The binder covered a surface of the phosphohistidine phosphatase SixA from Planctomycetota made up of an exposed strand near the C-terminus, a helix beside it and a glycine-rich loop. All structures and outcomes here were computed, so every change in binding is a prediction and not a measurement.

Target sequence: MRLLLIRHARAASSHHLPDAERPLTAEGRSEFERVARVVIDNGVTPGFIFYSPARRTTETASILAAVSGLPAHALDIAPWLALGSGCEEVLPRLAQLPSEVTALVGHEPIMSSLTSMLTGSGRLSFSPGTSACLEFDRKIEVGQGRLLWLLEPR

Starting minibinder, 67 residues: MERFTIEEAEVVVRRSFDLNGRPYVQVDLRLGPTGYSVLYLEEFDEEFVRKIAEELRRAHEEEERRR

A model of the two together, with the target as the first chain:
Amino acid sequence: MRLLLIRHARAASSHHLPDAERPLTAEGRSEFERVARVVIDNGVTPGFIFYSPARRTTETASILAAVSGLPAHALDIAPWLALGSGCEEVLPRLAQLPSEVTALVGHEPIMSSLTSMLTGSGRLSFSPGTSACLEFDRKIEVGQGRLLWLLEPR
Amino acid sequence: MERFTIEEAEVVVRRSFDLNGRPYVQVDLRLGPTGYSVLYLEEFDEEFVRKIAEELRRAHEEEERRR
């Protein structure tokens, strides 16, 4: 079983917009399209995507879905990934994932916190558009994951 | 620390250990003034690194065409 942990791609900084409405930059979109292609080419195609209810995470999830060839019903909005969520909100949701490869699209600091907690990898930060692949034998459990890789675009 | 070239990208490989004592590899890739990626792996995987380098090269060629 594999879990893809993804921080949304680079988003516009605008004091004129509510935080949840900030779009991806053109550069962020291009960068994440490249990350998604590499992830798929490396044999890690998600069967399902959960994403935070923000525009930047929705747009990031939409790019991943398009590159992966996923239909609309393979994506679902996940309030438990919203900005400000902690590991205690996320962990219970990982008990019953809909696919052997599931992607979560969210924010910092939760993505680095989840990665560290699940694998013990510790100090890896997620710049915008970063993807990490975690592997578990059977169930997703704290400390039982292997960090197969983390890819930071730029 | 190892240095070499894949698909015109400069590649630097560093080996270390995580908090559980497991070995891991950090790979920095650079191509041109703006192309840059960092990859962490359990074990060095040249095929994966090559795929990243190819995407960096493609992006660099597109930027050169816009100039």

At the start, the binder's fifth strand paired with the target strand through backbone hydrogen bonds to L148, L150 and E152. Its helix lay against target R34, R37, V38, D41 and N42, while binder N20 and R22 reached the loop at target T119. Each variant was made from the incumbent, the best design up to that point. Mutations always refer to the binder.

F48→D scored far below the starting design. The phenylalanine in the binder helix had rested against target V38, N42 and W149, and with aspartate the complex could not be placed reliably. A small, charged group is probably a poor substitute for a ring covering this largely nonpolar patch.

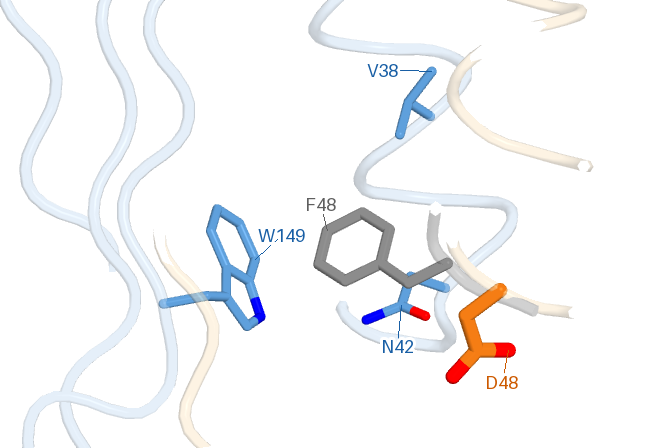
F48→D laid onto the earlier pose near target V38, N42 and W149, with the old side chain gray, the new one orange and target residues blue. Here and below, any dashes link polar atoms that lie close in one sampled model; a bond that most other predictions lack is treated as absent in the text.

E55→L left predicted binding essentially unchanged, and the incumbent stayed. This helix glutamate had formed a salt bridge with target R37 and touched target V38, but sat near the like charge of target D41. Leucine lay against target V38, D41 and N42. Nonpolar contact and relief from repulsion may have offset the lost bridge.

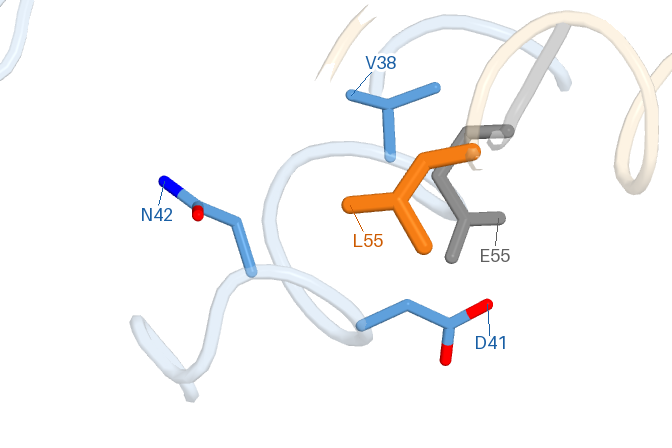
E55→L with target V38, D41 and N42, the old binder laid onto the new pose.

V38→W + Y40→F was predicted to impair binding severely. Both positions belonged to the pairing strand: binder V38 had bonded through its backbone to target E152, and Y40 to target L150, with its ring against target L124 and L150. No dependable pose emerged. Tryptophan's bulk or the missing hydroxyl could have been responsible, but neither mutation was tested alone.

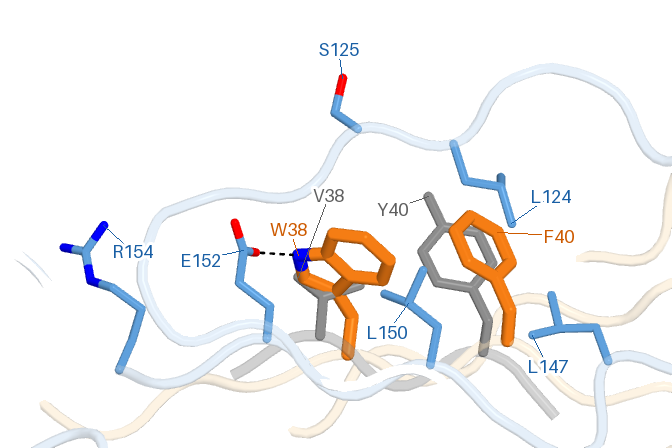
V38→W + Y40→F among target L124, S125, L147, L150, E152 and R154.

E63→Q was favored by the calculation and became the incumbent. Neither residue, near the end of the binder helix, held a consistent contact with the target. Removing a negative charge may have helped, though the contacts did not explain the gain.

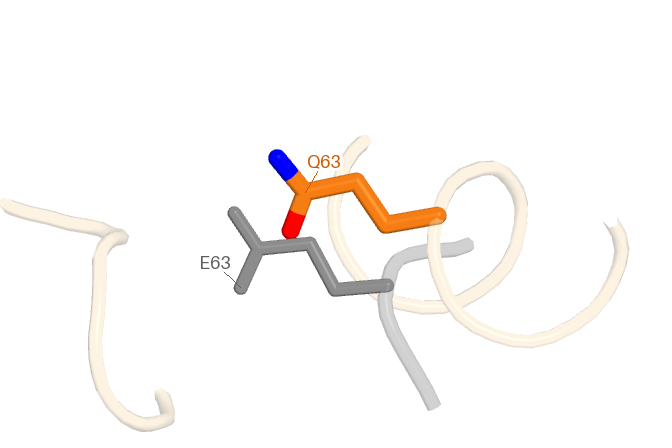
E63→Q, with no target residue near enough to draw.

With Y36→R, predicted binding improved, and the mutation was carried forward alongside Q63. At the start of the pairing strand, tyrosine had leaned on target R154, and arginine did the same. A long side chain evidently could replace the ring, but why it scored higher next to another positive charge was unclear.

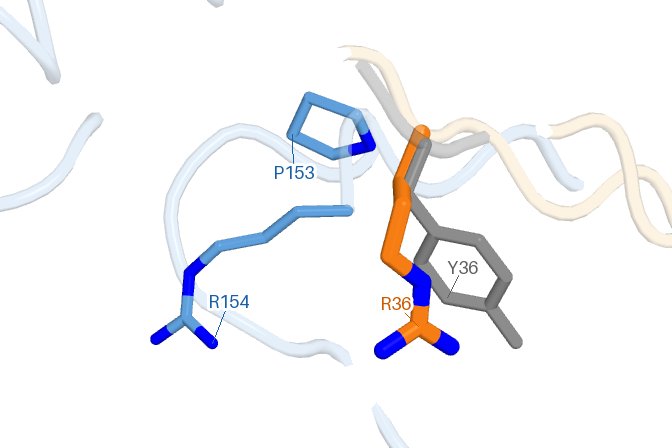
Y36→R beside target P153 and R154.

E55→F was strongly disfavored by the calculation. The glutamate had lain along target R37 and V38 and bridged to R37, whereas the variant had no trustworthy pose. Since leucine had been tolerated, the rigid ring's size or shape was a likelier problem than lost charge alone.

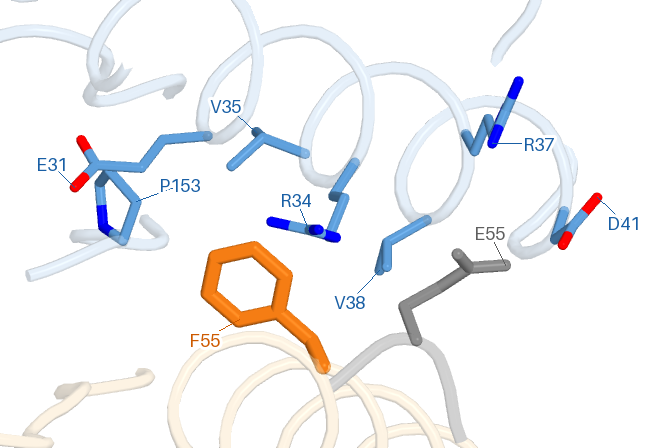
E55→F facing target R34, R37, V38, D41 and their neighbors.

D18→M + L19→S scored far below the incumbent. In the binder's third strand, D18 had hydrogen-bonded to the backbone of target G122, while methionine simply rested on target S121. Position 19 only brushed the loop before and after. Binder I52 also lost contact with target L151, and this pair alone could not show which mutation did the harm.

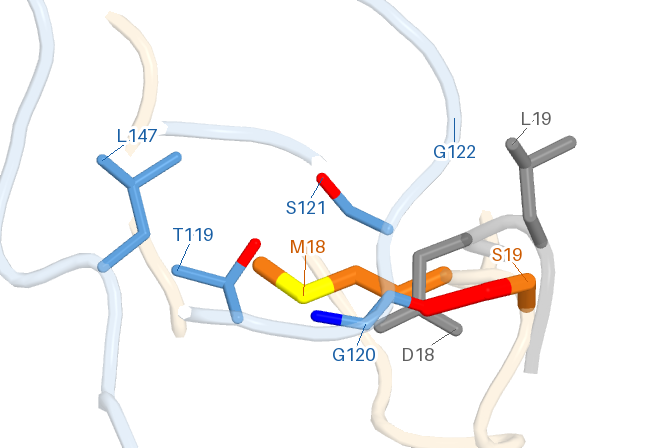
D18→M + L19→S at the target loop T119 to G122 and L147, the old binder laid onto the new pose.

F48→M + E55→D was predicted to be highly damaging. It replaced both the ring against target V38, N42 and W149 and the glutamate bridging to target R37, leaving the binding geometry uncertain. Flexible methionine and short aspartate may each have fitted the target helix less well.

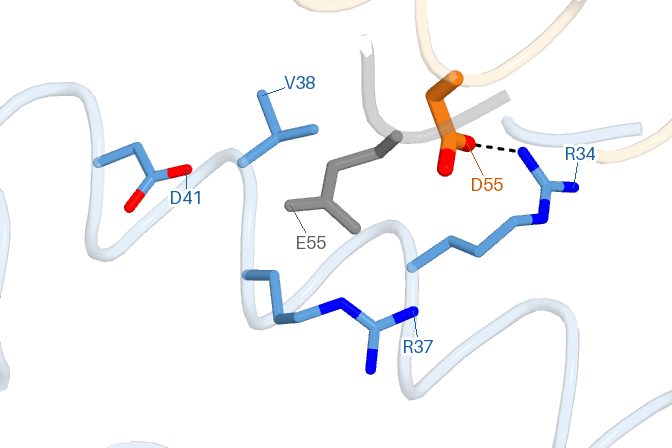
The E55→D mutation of this pair, with target R34, R37, V38 and D41.

R22→K was predicted to be tolerated, without a gain, and was not kept. The arginine, in the binder's fourth strand, had hydrogen-bonded to the backbone of target T119, while lysine found no lasting partner. That bond apparently contributed little.

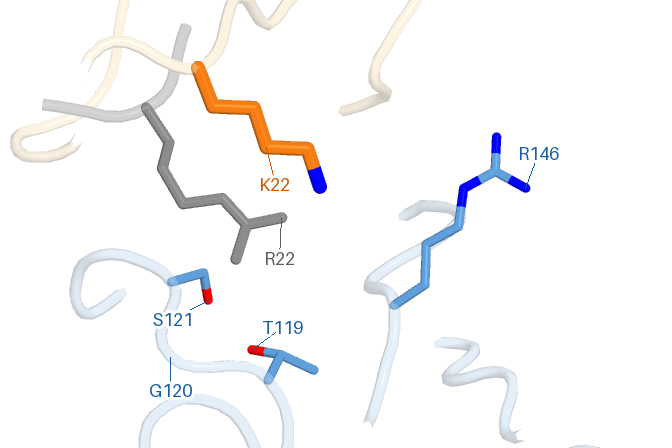
R22→K near target T119, G120, S121 and R146.

Predicted binding fell sharply with E55→N. Asparagine touched target R34 and V38 but gave up the salt bridge to target R37. Unlike leucine, it offered little nonpolar surface in exchange, and it is also less suited to a helix.

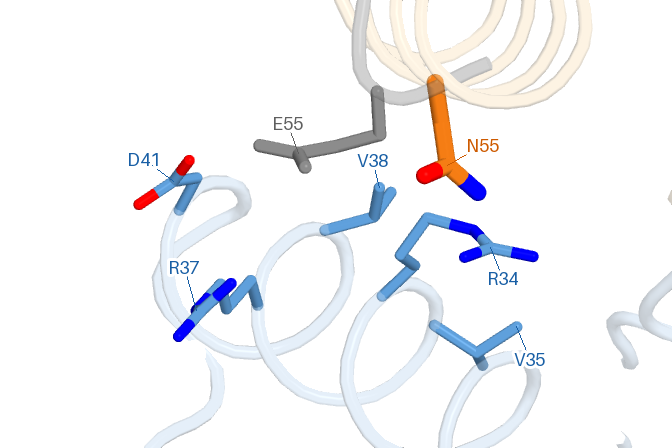
E55→N with target R34, V35, R37, V38 and D41.

N20→L + R22→N scored far below the incumbent. Leucine touched target G120 but could not reproduce the hydrogen bond from binder loop residue N20 to that backbone. Position 22 lost its bond to target T119, and binder L41 parted from target W149. Given the lysine result, suspicion fell more on position 20, although it was not isolated.

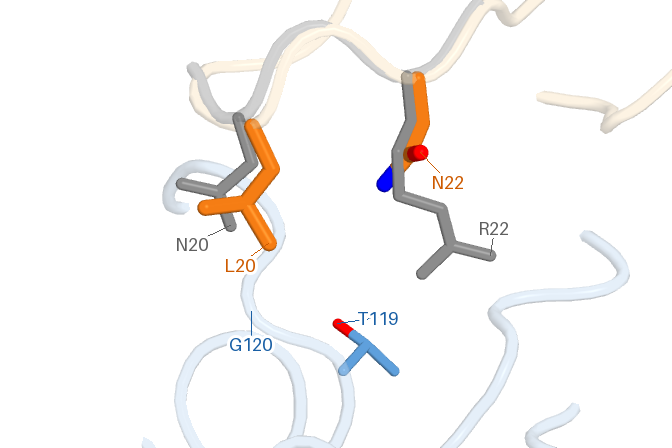
N20→L + R22→N with target T119 and G120, the old binder laid onto the new pose.

D18→M + E42→P was predicted to be advantageous and became the incumbent. Methionine gave up the bond to target G122 and made no stable contact. Proline, just after the pairing strand, dropped the salt bridge to target R146 and only grazed target L147 and L148. Meanwhile, binder L19 settled against target S121, and binder N20 against G120 and S121. Proline may have stiffened its loop, or the pair may have allowed a closer fit, but the credit could not be divided.

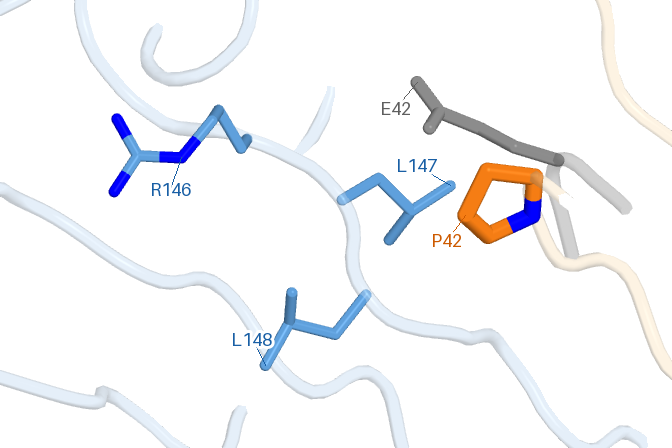
The E42→P mutation of this pair, with target R146, L147 and L148.

E55→D alone greatly reduced predicted binding. In the new incumbent, the glutamate bridged to target R34 and lay along R37 and V38. Aspartate kept the V38 contact and hydrogen-bonded to target N42, but lost both arginines while remaining near the negative D41. The same charge on a shorter arm apparently retained the repulsion without the reward.

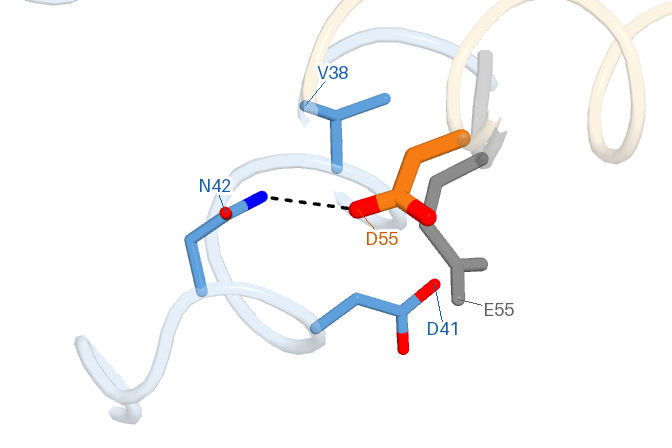
E55→D with target V38, D41 and N42, the old binder laid onto the new pose.

L31→F + E55→F was disfavored by the calculation. Position 31, in the binder's fourth strand, had no regular target contact either way. F55 spread across target R34, R37, V38 and D41, but the salt bridge disappeared, as did the contact between binder A59 and target R34. The ring may have displaced that arginine.

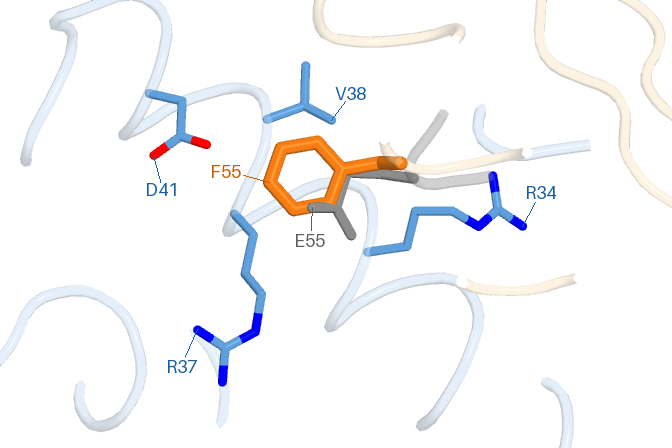
The E55→F mutation of this pair, with target R34, R37, V38 and D41.

H60→V was predicted to impair binding. This helix histidine had scarcely reached target E31, and valine touched target R34 instead. Farther away, binder L19 lost target S121, and binder Y24 lost its hydrogen bond to the backbone of target L147. Valine branches close to the backbone and may have disturbed the helix or its seating.

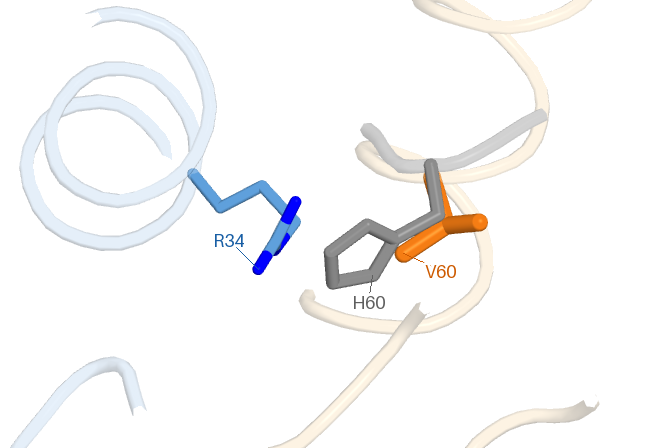
H60→V beside target R34, the old binder laid onto the new pose.

L19→S + E55→F scored below the incumbent. Serine exchanged leucine's contacts with target S121 and L124 for a hydrogen bond to the backbone of target G122. F55 lay against target R34, R37 and V38, again without a salt bridge. The new bond seemingly did not repay these losses.

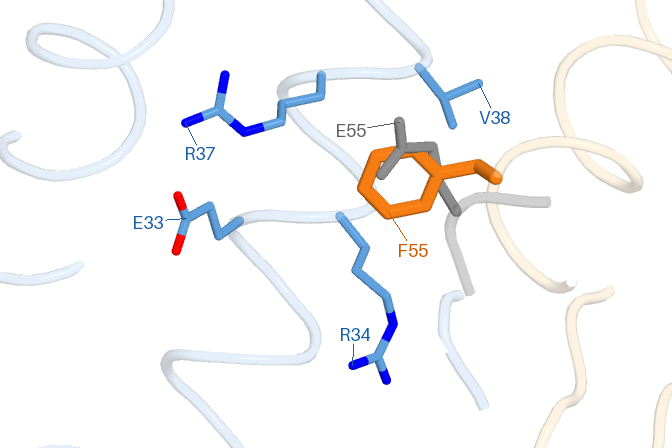
The E55→F mutation of this pair, with target E33, R34, R37 and V38.

N20→D + S37→L was predicted to be very damaging. Aspartate bonded to the backbone of target G122 in place of T119. In the pairing strand, leucine lost serine's hydrogen bond to the backbone of target P153 and lay against target V38 and L151. The binder shifted, suggesting that one or both original polar groups had helped position it.

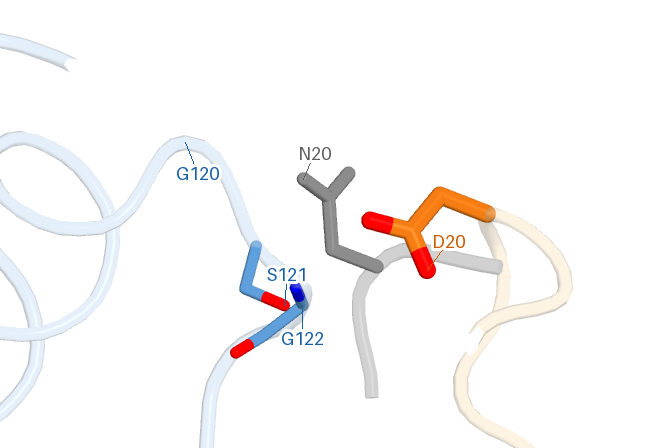
The N20→D mutation of this pair, with target G120, S121 and G122, the old binder laid onto the new pose.

L19→S by itself was heavily disfavored. Where leucine had covered target S121 and L124, serine merely skimmed target G122 and R123. The binder moved, and its Y24 left target L147. Leucine's nonpolar bulk probably steadied this edge, consistent with both earlier variants containing S19. The milder loss when paired with F55 showed that the predicted effects did not simply add.

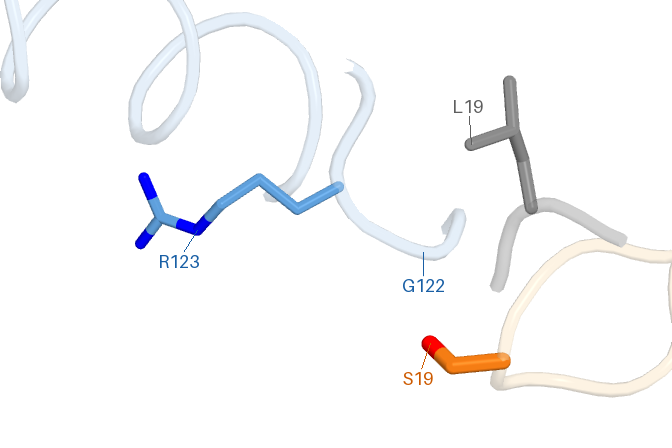
L19→S near target G122 and R123, the old binder laid onto the new pose.

H60→S left predicted binding about the same and was not adopted. Histidine's faint contact with target E31 vanished, and serine made no persistent replacement. Histidine therefore seemed dispensable, and the earlier loss more likely reflected something particular to valine.

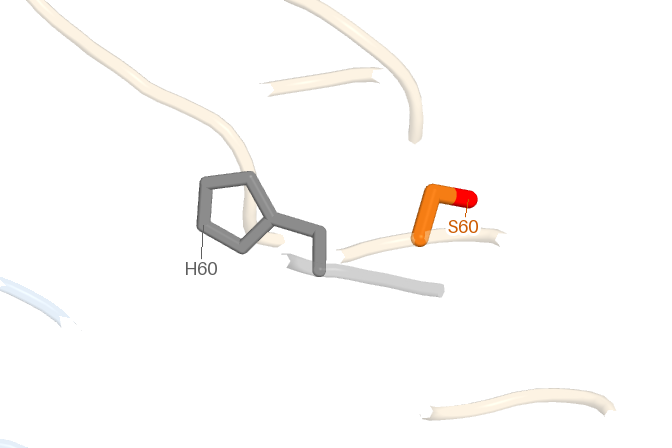
H60→S, with no target residue near enough to draw.

The best design carried D18→M + Y36→R + E42→P + E63→Q. It scored far above the start, with a confidently modelled interface in which binder Q63 now touched target E27.

Final sequence: MERFTIEEAEVVVRRSFMLNGRPYVQVDLRLGPTGRSVLYLPEFDEEFVRKIAEELRRAHEEQERRR

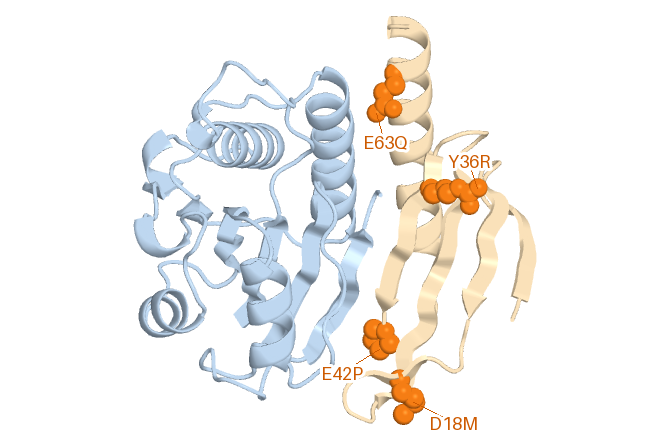
The final complex, with the target pale blue, the binder pale orange and the side chains that differ from the start shown as orange spheres.

For this target, the predictions favored a binder strand paired with target L150 and E152, keeping S37, V38 and Y40, although these were only changed in double mutants. Binder L39, L41 and I52 supplied untested nonpolar contacts with target W149 and L151. Against the target helix, the calculations preferred a large hydrophobic residue, phenylalanine, at binder position 48, and glutamate at 55 to reach target R34 or R37, with leucine tolerated there in the starting design. At the target loop, they favored leucine at binder position 19 and probably a hydrogen-bonding asparagine at 20.

The predicted gains came from the margins: binder R36, Q63, and M18 together with P42. The choices to avoid, by the same predictions, were aspartate at binder position 48, aspartate, asparagine or phenylalanine at 55, serine at 19 and valine at 60.